# Tuning a nanobody against a DUF4160 protein

The target is a DUF4160 domain-containing protein from Haliscomenobacter.

Target sequence: MPIIGKIKGIILRMFFGDHTPPHFHASNNENEGLFKIEDLEMFKGDLNSKDQKKVKKWAEPRKTKLKDMWDSQDIQNID

Starting nanobody, numbered sequentially along the chain: EVQLVESGGGLVKPGGSLRLSCAASGFTSNPDQMAWFRQAPGKEREFVSAIFLSGDTLYADSVKGRFTISRDNAKNSLYLQMNSLRAEDTAVYYCAAVADDESGNGKTYWGQGTLVTVSS

Predicted starting complex, target first:
Amino acid sequence: MPIIGKIKGIILRMFFGDHTPPHFHASNNENEGLFKIEDLEMFKGDLNSKDQKKVKKWAEPRKTKLKDMWDSQDIQNID
Amino acid sequence: EVQLVESGGGLVKPGGSLRLSCAASGFTSNPDQMAWFRQAPGKEREFVSAIFLSGDTLYADSVKGRFTISRDNAKNSLYLQMNSLRAEDTAVYYCAAVADDESGNGKTYWGQGTLVTVSS
């Protein structure tokens, strides 16, 4: 899976996509969430509030890189 | 060394068909997702279609019903069957793959492209 980052217990990923809002995936052992890059909020999935906060905290300083990666479709690890 | 090599581009009349191929080599395992992108002169590169290792597919709205993506995991090859071609399909078509590298980091790989020209 194309890993773009890791937090304790959570793996962050990005895939090629078409017309969906620019987004990335976050998953733990049991659950997954899709997060919009624009506002860093989960719009699909079942991650709990604690893990959603961890993902948002990880993503905030990386928002520009996430946008650039989505726009270029050149996926890489950005930890 | 990872390589993606496209073939099958050429000149075709409107309404015609072409089949593009992409041979992938140098991956330690099959890529998680492979895709076709295209770039027309003076335009930005745009998404055409993608296929996951599972066989699940995605299509841009402009090509749905006309293009079919497929992959052969045993040969590590990607295909695009293009039917009912139109002038606006004229572009350089790029094969792409996304996979984790040898350090476990996600990375995108690009081919050099194959030209498709749809003209009377």

All structures and binding effects described here come from computer prediction, not from laboratory measurement.

## D32E

In CDR1 of the starting design, our first template, Asp32 touches target Met1 and Pro2 and hydrogen-bonds to the Met1 backbone. Does glutamate make the binder less sticky?

No, it is predicted to be about equally sticky, so the template stays. Glu32 loses the hydrogen bond but reaches target Phe15, and these changes may cancel.

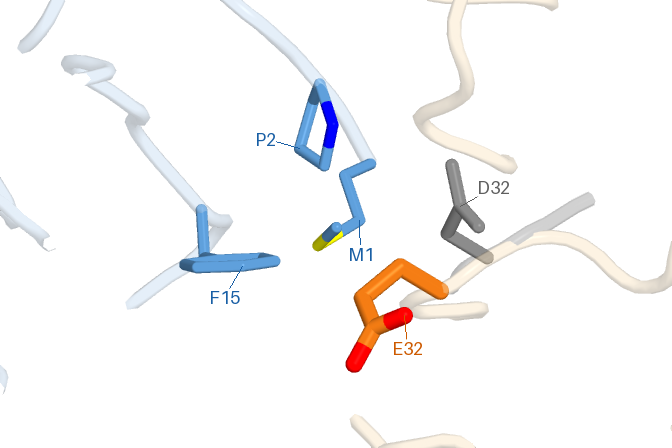
D32E with target Met1, Pro2 and Phe15, showing the old side chain in gray, the new in orange and the target residues in blue. Each close-up shows one of several predicted models, with close polar atoms joined by dashes; the text counts only contacts that most of the models share.

## F52I

Binder Phe52, in CDR2, rests against target Phe15. Could isoleucine boost affinity?

No, predicted binding drops, and Phe52 stays. The variant has no reliable bound structure, but a smaller, branched side chain may cover the target's ring less well.

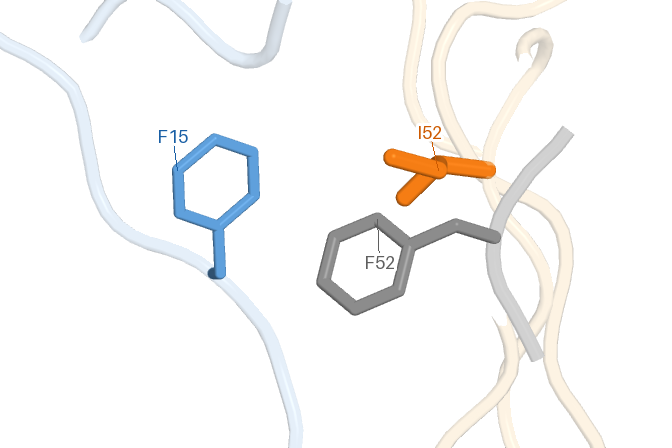
F52I beside target Phe15.

## G106E

Binder Gly106, in CDR3, shares a backbone hydrogen bond with target Ile3. Does glutamate improve or worsen binding?

It greatly worsens predicted binding and is dropped. Its contacts are uncertain, though a negative charge plausibly sits badly near the nonpolar target residues Pro2 and Ile3.

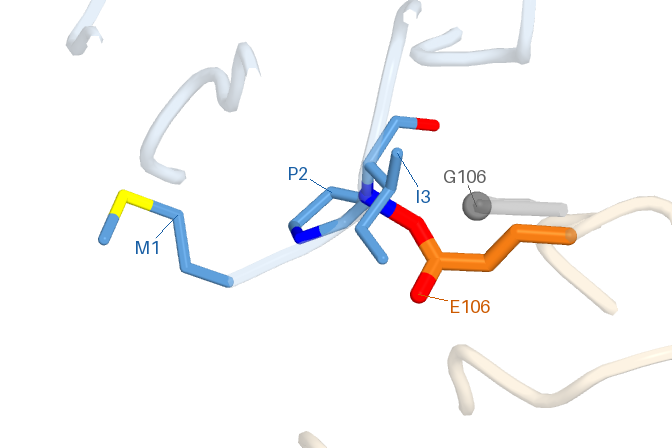
G106E with target Met1, Pro2 and Ile3.

## D100M

Binder Asp100, in CDR3, touches target Met1 and hydrogen-bonds to the backbones of Met1 and Ile3. Is the binder less sticky with methionine?

Yes, it is modelled as less sticky, so Asp100 remains. No clear placement emerges, but methionine probably cannot replace the carboxylate's hydrogen bonds.

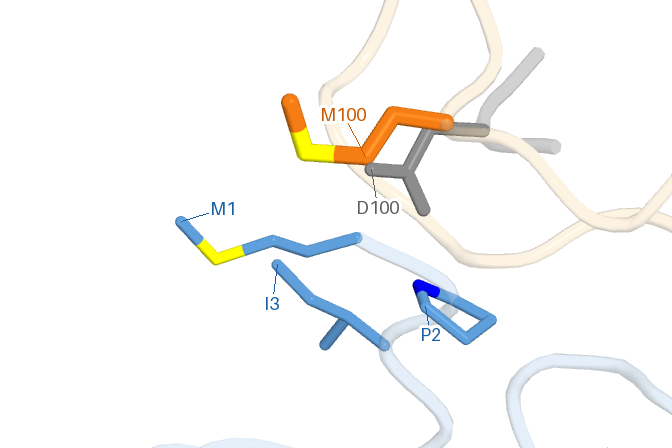
D100M near target Met1, Pro2 and Ile3.

## A97M

Binder Ala97, in CDR3, only grazes target Phe16. Could a longer methionine strengthen binding?

No, it is expected to weaken binding, and alanine stays. The new contacts are unresolved; perhaps the base of the loop has little spare room.

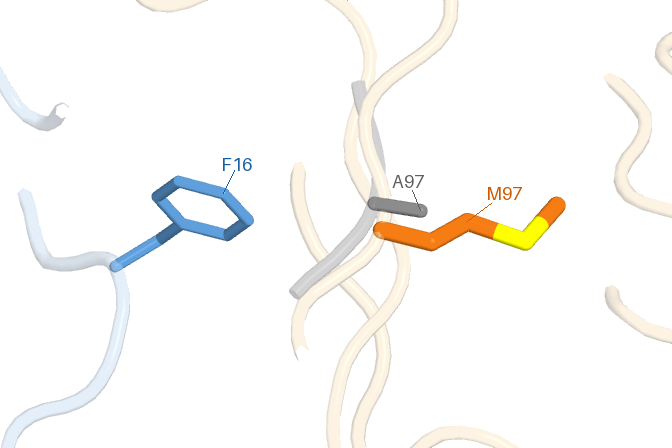
A97M beside target Phe16.

## T108I

Binder Thr108, in CDR3, lies against target Phe16 and Asp74, and both its backbone and its hydroxyl hydrogen-bond to the target's Ile75 backbone. Does isoleucine help or hurt?

It hurts predicted binding badly and is set aside, with no dependable structure. Isoleucine branches like threonine but lacks the hydroxyl, which suggests that this group's hydrogen bond matters.

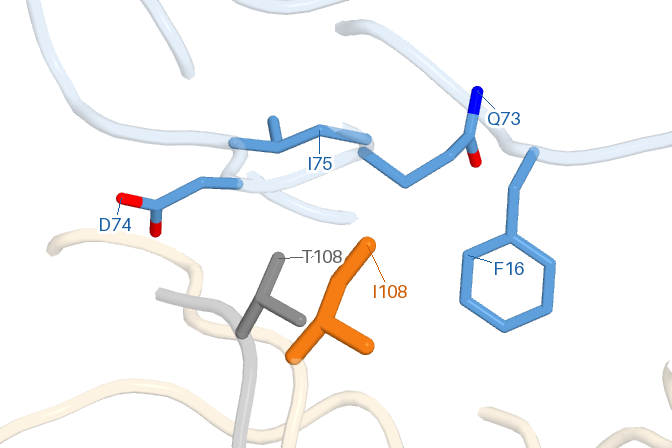
T108I among target Phe16, Gln73, Asp74 and Ile75.

## G106A

Binder Gly106 still holds target Ile3 through its backbone. Does alanine leave the binder less sticky?

No, it is predicted to be stickier, and G106A enters the template. Ala106 touches target Pro2, and its backbone hydrogen bond goes to target Asn77 instead. The added nonpolar contact and new pairing seem to outweigh the loss of binder Asp100's bond to target Met1.

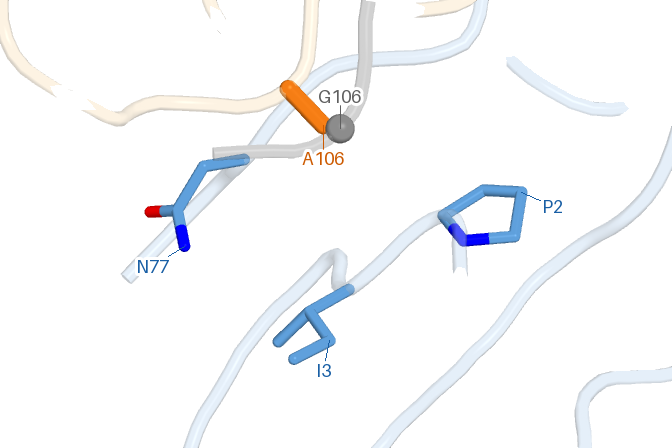
G106A with target Pro2, Ile3 and Asn77.

## L58K

Binder Leu58, in CDR2, brushes target Phe16 and Gly17. Could lysine tighten the binder's grip?

No, the computed grip loosens, so leucine stays. Lys58 forms a salt bridge with target Asp18, while binder Val98 loses contact with target Ile75. Charged groups must shed water to pair, so the bridge may gain too little to repay the lost packing.

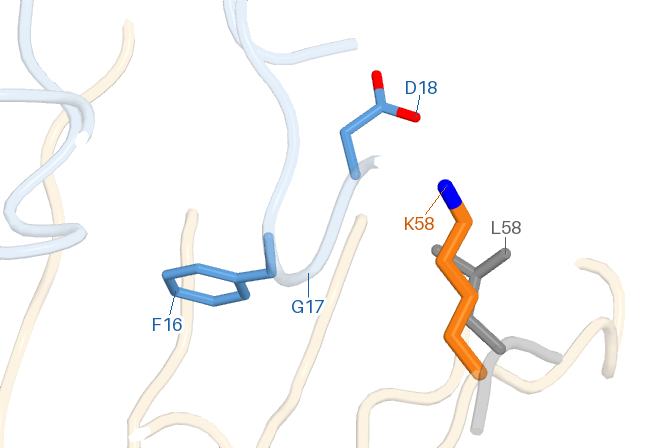
L58K near target Phe16, Gly17 and Asp18.

## T108H

Binder Thr108 meets target Phe16 and Asp74 and bonds twice to the Ile75 backbone. Is binding better or worse with histidine?

It is predicted to be far worse, and threonine is kept. The binder's placement is uncertain. Histidine can form hydrogen bonds, but its ring is probably too bulky to reproduce threonine's.

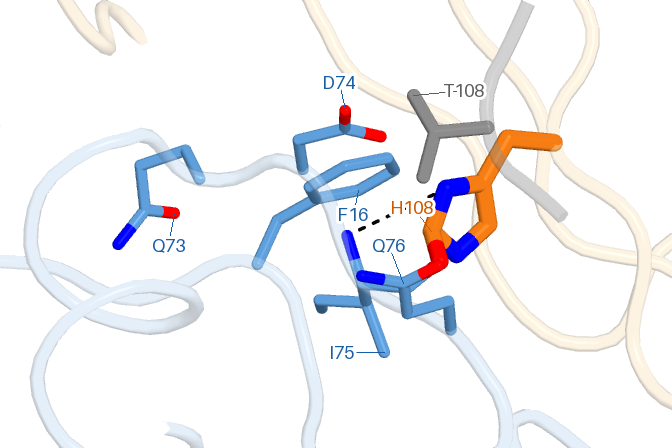
T108H with target Phe16 and Gln73 through Gln76.

## A106L

Binder Ala106 touches target Pro2 and pairs with the Asn77 backbone. Does leucine cost the binder some stickiness?

No, modelled binding strengthens, and A106L is carried forward. Leu106 keeps both interactions, adds packing against target Gln76 and Asn77, and gains another hydrogen bond from its backbone to Asn77. This broader contact apparently offsets losses elsewhere: binder Asp32 gives up its bond and packing with target Met1, and binder Asn105 its packing with target Asn77.

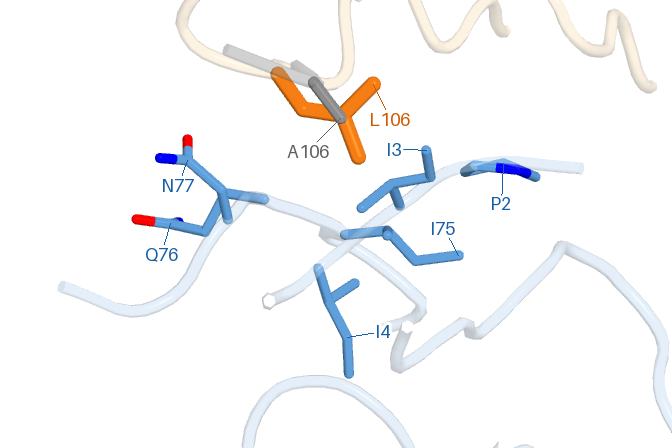
A106L with target Pro2 through Ile4 and Ile75 through Asn77.

## L58Q

In this template, binder Leu58 leans on target Phe15. Could glutamine raise affinity?

No, predicted affinity falls, and the template stands. Gln58 merely skims target His19, although binder Asp32 regains contact with target Met1. Together with the lysine trial, this suggests that position 58 prefers a nonpolar side chain.

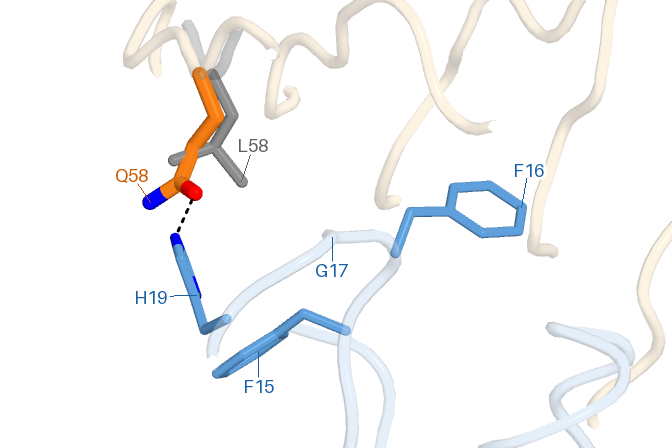
L58Q with target Phe15, Phe16, Gly17 and His19.

## Q33W

Binder Gln33, in CDR1, lies against target Phe15 and Phe16 and hydrogen-bonds to the Phe16 backbone. Does tryptophan improve or worsen binding?

It sharply worsens computed binding, so Gln33 remains. There is no trustworthy complex to inspect, but the large ring probably crowds the site and sacrifices the hydrogen bond.

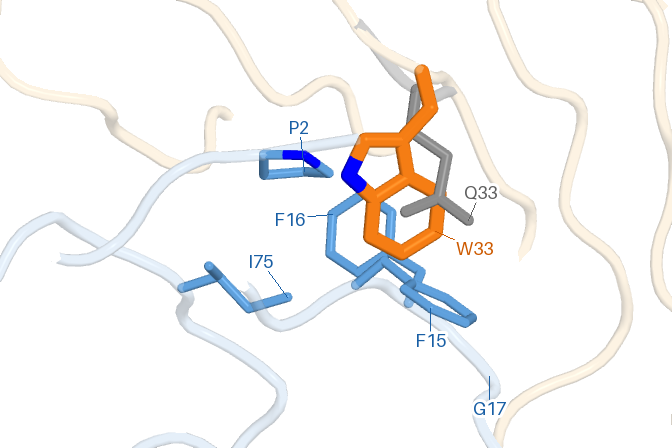
Q33W laid onto the template's pose, with target Pro2, Phe15, Phe16, Gly17 and Ile75.

## D32F

Binder Asp32 now makes only faint contact with target Met1 and Pro2. Is the phenylalanine variant less sticky?

Yes, it is predicted to be much less sticky and is discarded. Its bound structure is unclear, and aspartate's slight contacts do not explain so large a loss.

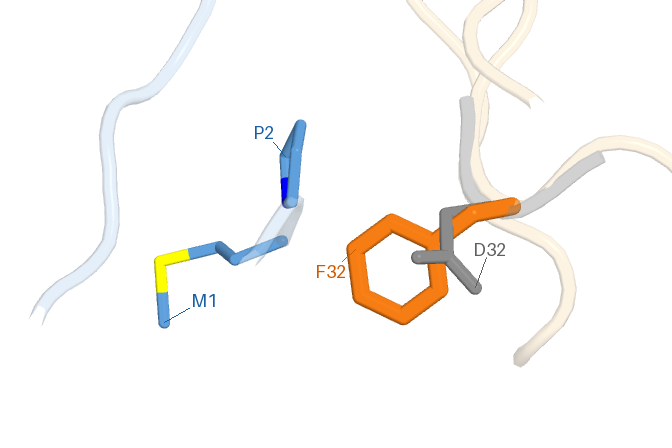
D32F beside target Met1 and Pro2.

## V98D

Binder Val98, in CDR3, nestles among target Pro2, Phe16 and Ile75. Could aspartate boost binding?

No, expected binding falls steeply, and valine stays. The variant cannot be placed reliably, but burying a charge among three nonpolar residues is likely to be costly.

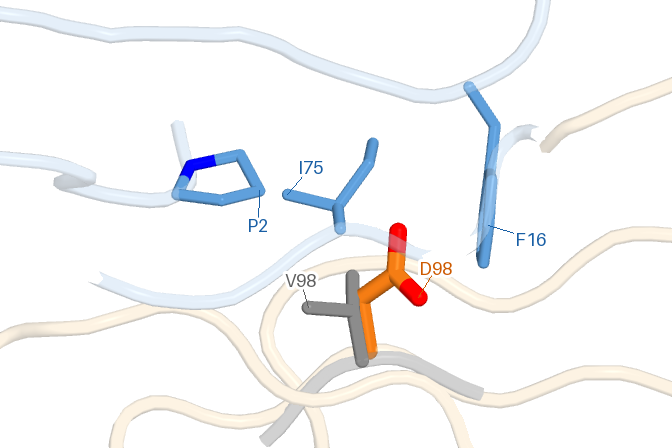
V98D overlaid on the template's pose, with target Pro2, Phe16 and Ile75.

## V98K

Lysine brings a longer, positively charged side chain to binder Val98's place among target Pro2, Phe16 and Ile75. Does it help or hurt?

It severely hurts predicted binding and is dropped, its contacts uncertain. That both charges fail suggests this patch needs a nonpolar partner.

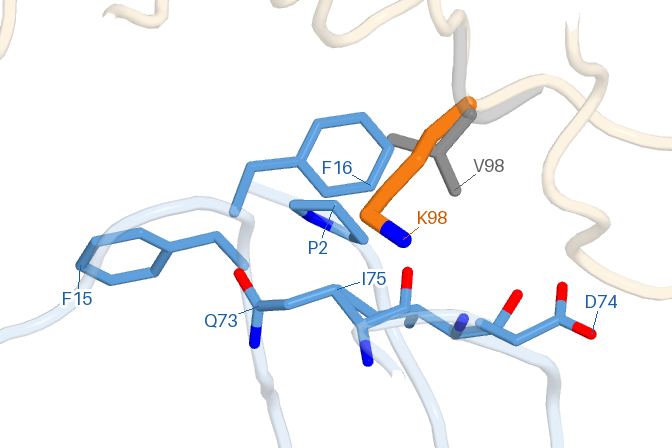
V98K laid onto the template's pose, with target Pro2, Phe15, Phe16 and Gln73 through Ile75.

## L106P

Binder Leu106 contacts target Pro2, Gln76 and Asn77, and its backbone bonds twice to Asn77. Does proline reduce stickiness?

Yes, modelled binding is far weaker, so leucine remains. No firm structure results, but proline lacks a backbone NH and restricts the loop's shape, which probably disrupts the pairing.

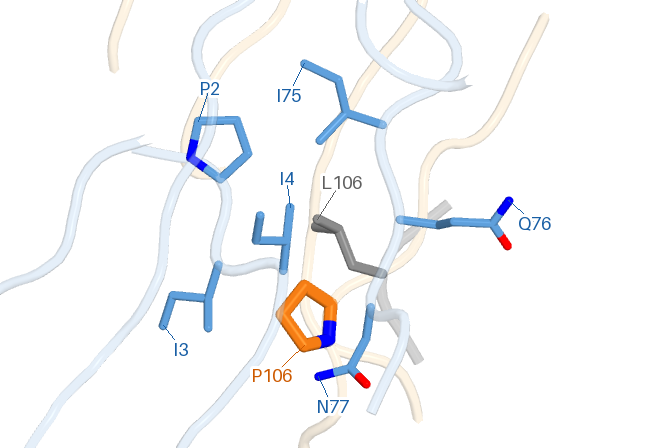
L106P with target Pro2 through Ile4 and Ile75 through Asn77.

## T108N

Binder Thr108 sits against target Phe16 and Asp74 while bonding to the Ile75 backbone. Could asparagine, also small and polar, increase affinity?

No, predicted affinity plunges, and threonine stays. The new contacts are unknown, but the failures of isoleucine, histidine and asparagine point to a need for both threonine's compact shape and its hydroxyl.

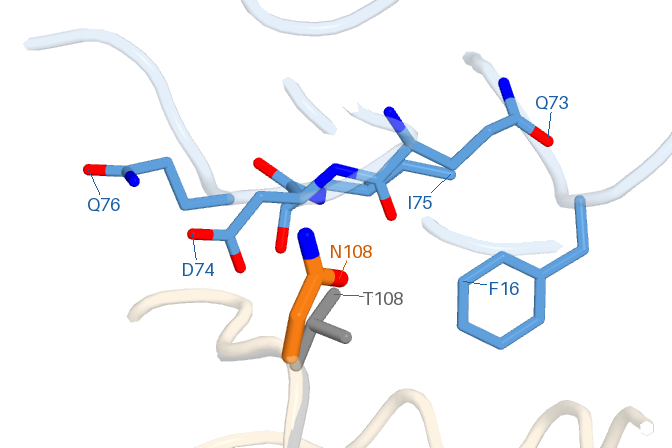
T108N overlaid on the template's pose, with target Phe16 and Gln73 through Gln76.

## V98L

Binder Val98 still touches target Pro2, Phe16 and Ile75. Does leucine, one carbon larger, improve or worsen binding?

It improves predicted binding, and V98L joins the template. Leu98 keeps all three partners and reaches target Phe15 too, probably filling the hydrophobic patch more completely without introducing a charge.

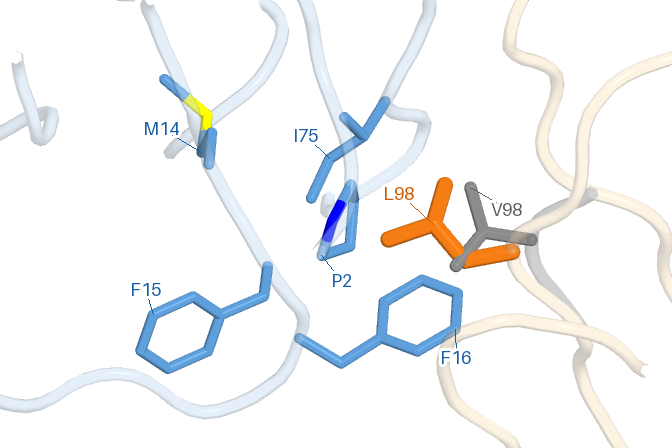
V98L among target Pro2, Met14, Phe15, Phe16 and Ile75.

## N105R

Binder Asn105, in CDR3, hydrogen-bonds to target Asn77. Does the binder become less sticky with arginine?

No, it is computed to be stickier, and N105R is kept. Arg105 both hydrogen-bonds to target Asn77 and lies against it. No salt bridge appears, so the gain may come from the longer side chain's extra contact.

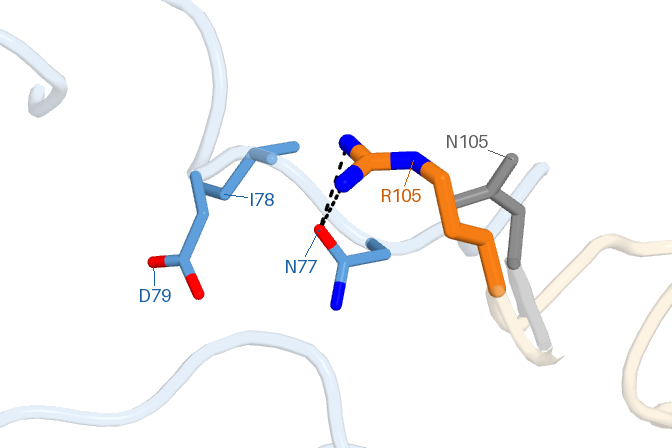
N105R near target Asn77, Ile78 and Asp79.

## V98L, N105R and G106L together

The best design carries these three CDR3 substitutions. It is predicted to bind far better than the start, and its interface is modelled with confidence.

Final sequence: EVQLVESGGGLVKPGGSLRLSCAASGFTSNPDQMAWFRQAPGKEREFVSAIFLSGDTLYADSVKGRFTISRDNAKNSLYLQMNSLRAEDTAVYYCAALADDESGRLKTYWGQGTLVTVSS

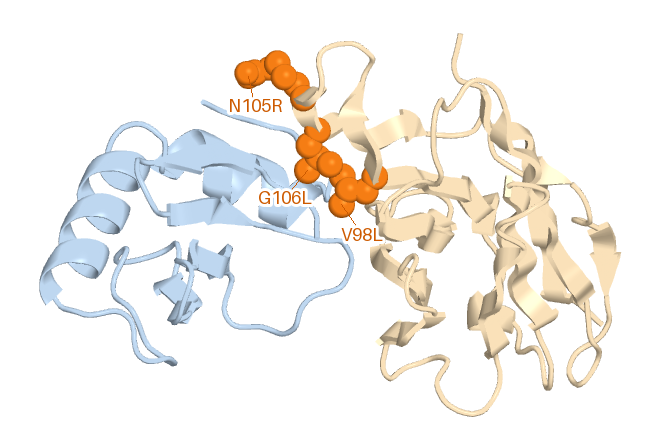
The final complex, with the target pale blue, the binder pale orange and the side chains of V98L, N105R and G106L as orange spheres.

## What this target wants from a binder

The predictions favor nonpolar cover for target Pro2, Phe15, Phe16 and Ile75. Leucine at binder position 98 reaches all four, while binder Phe52 and Leu58 rest on target Phe15. Binder Ala35, Phe37, Phe47 and Ala96 also surround target Phe16, although no trial varies them.

They also favor hydrogen bonds to the target's backbone: from binder Gln33 to Phe16, from binder Thr108 to Ile75, and from the binder's backbone at 106 to Asn77. Of the residues tried, leucine suits 106 best, and arginine at 105 adds contact with target Asn77. Binder positions 97 and 100 do better with alanine and aspartate, respectively, than with methionine.

In the binder, the predictions argue against charge at 98, glutamate or proline at 106, large aromatic rings at 32 or 33, isoleucine at 52 and replacing Thr108. They also disfavor polar side chains at 58, even one that gains a salt bridge.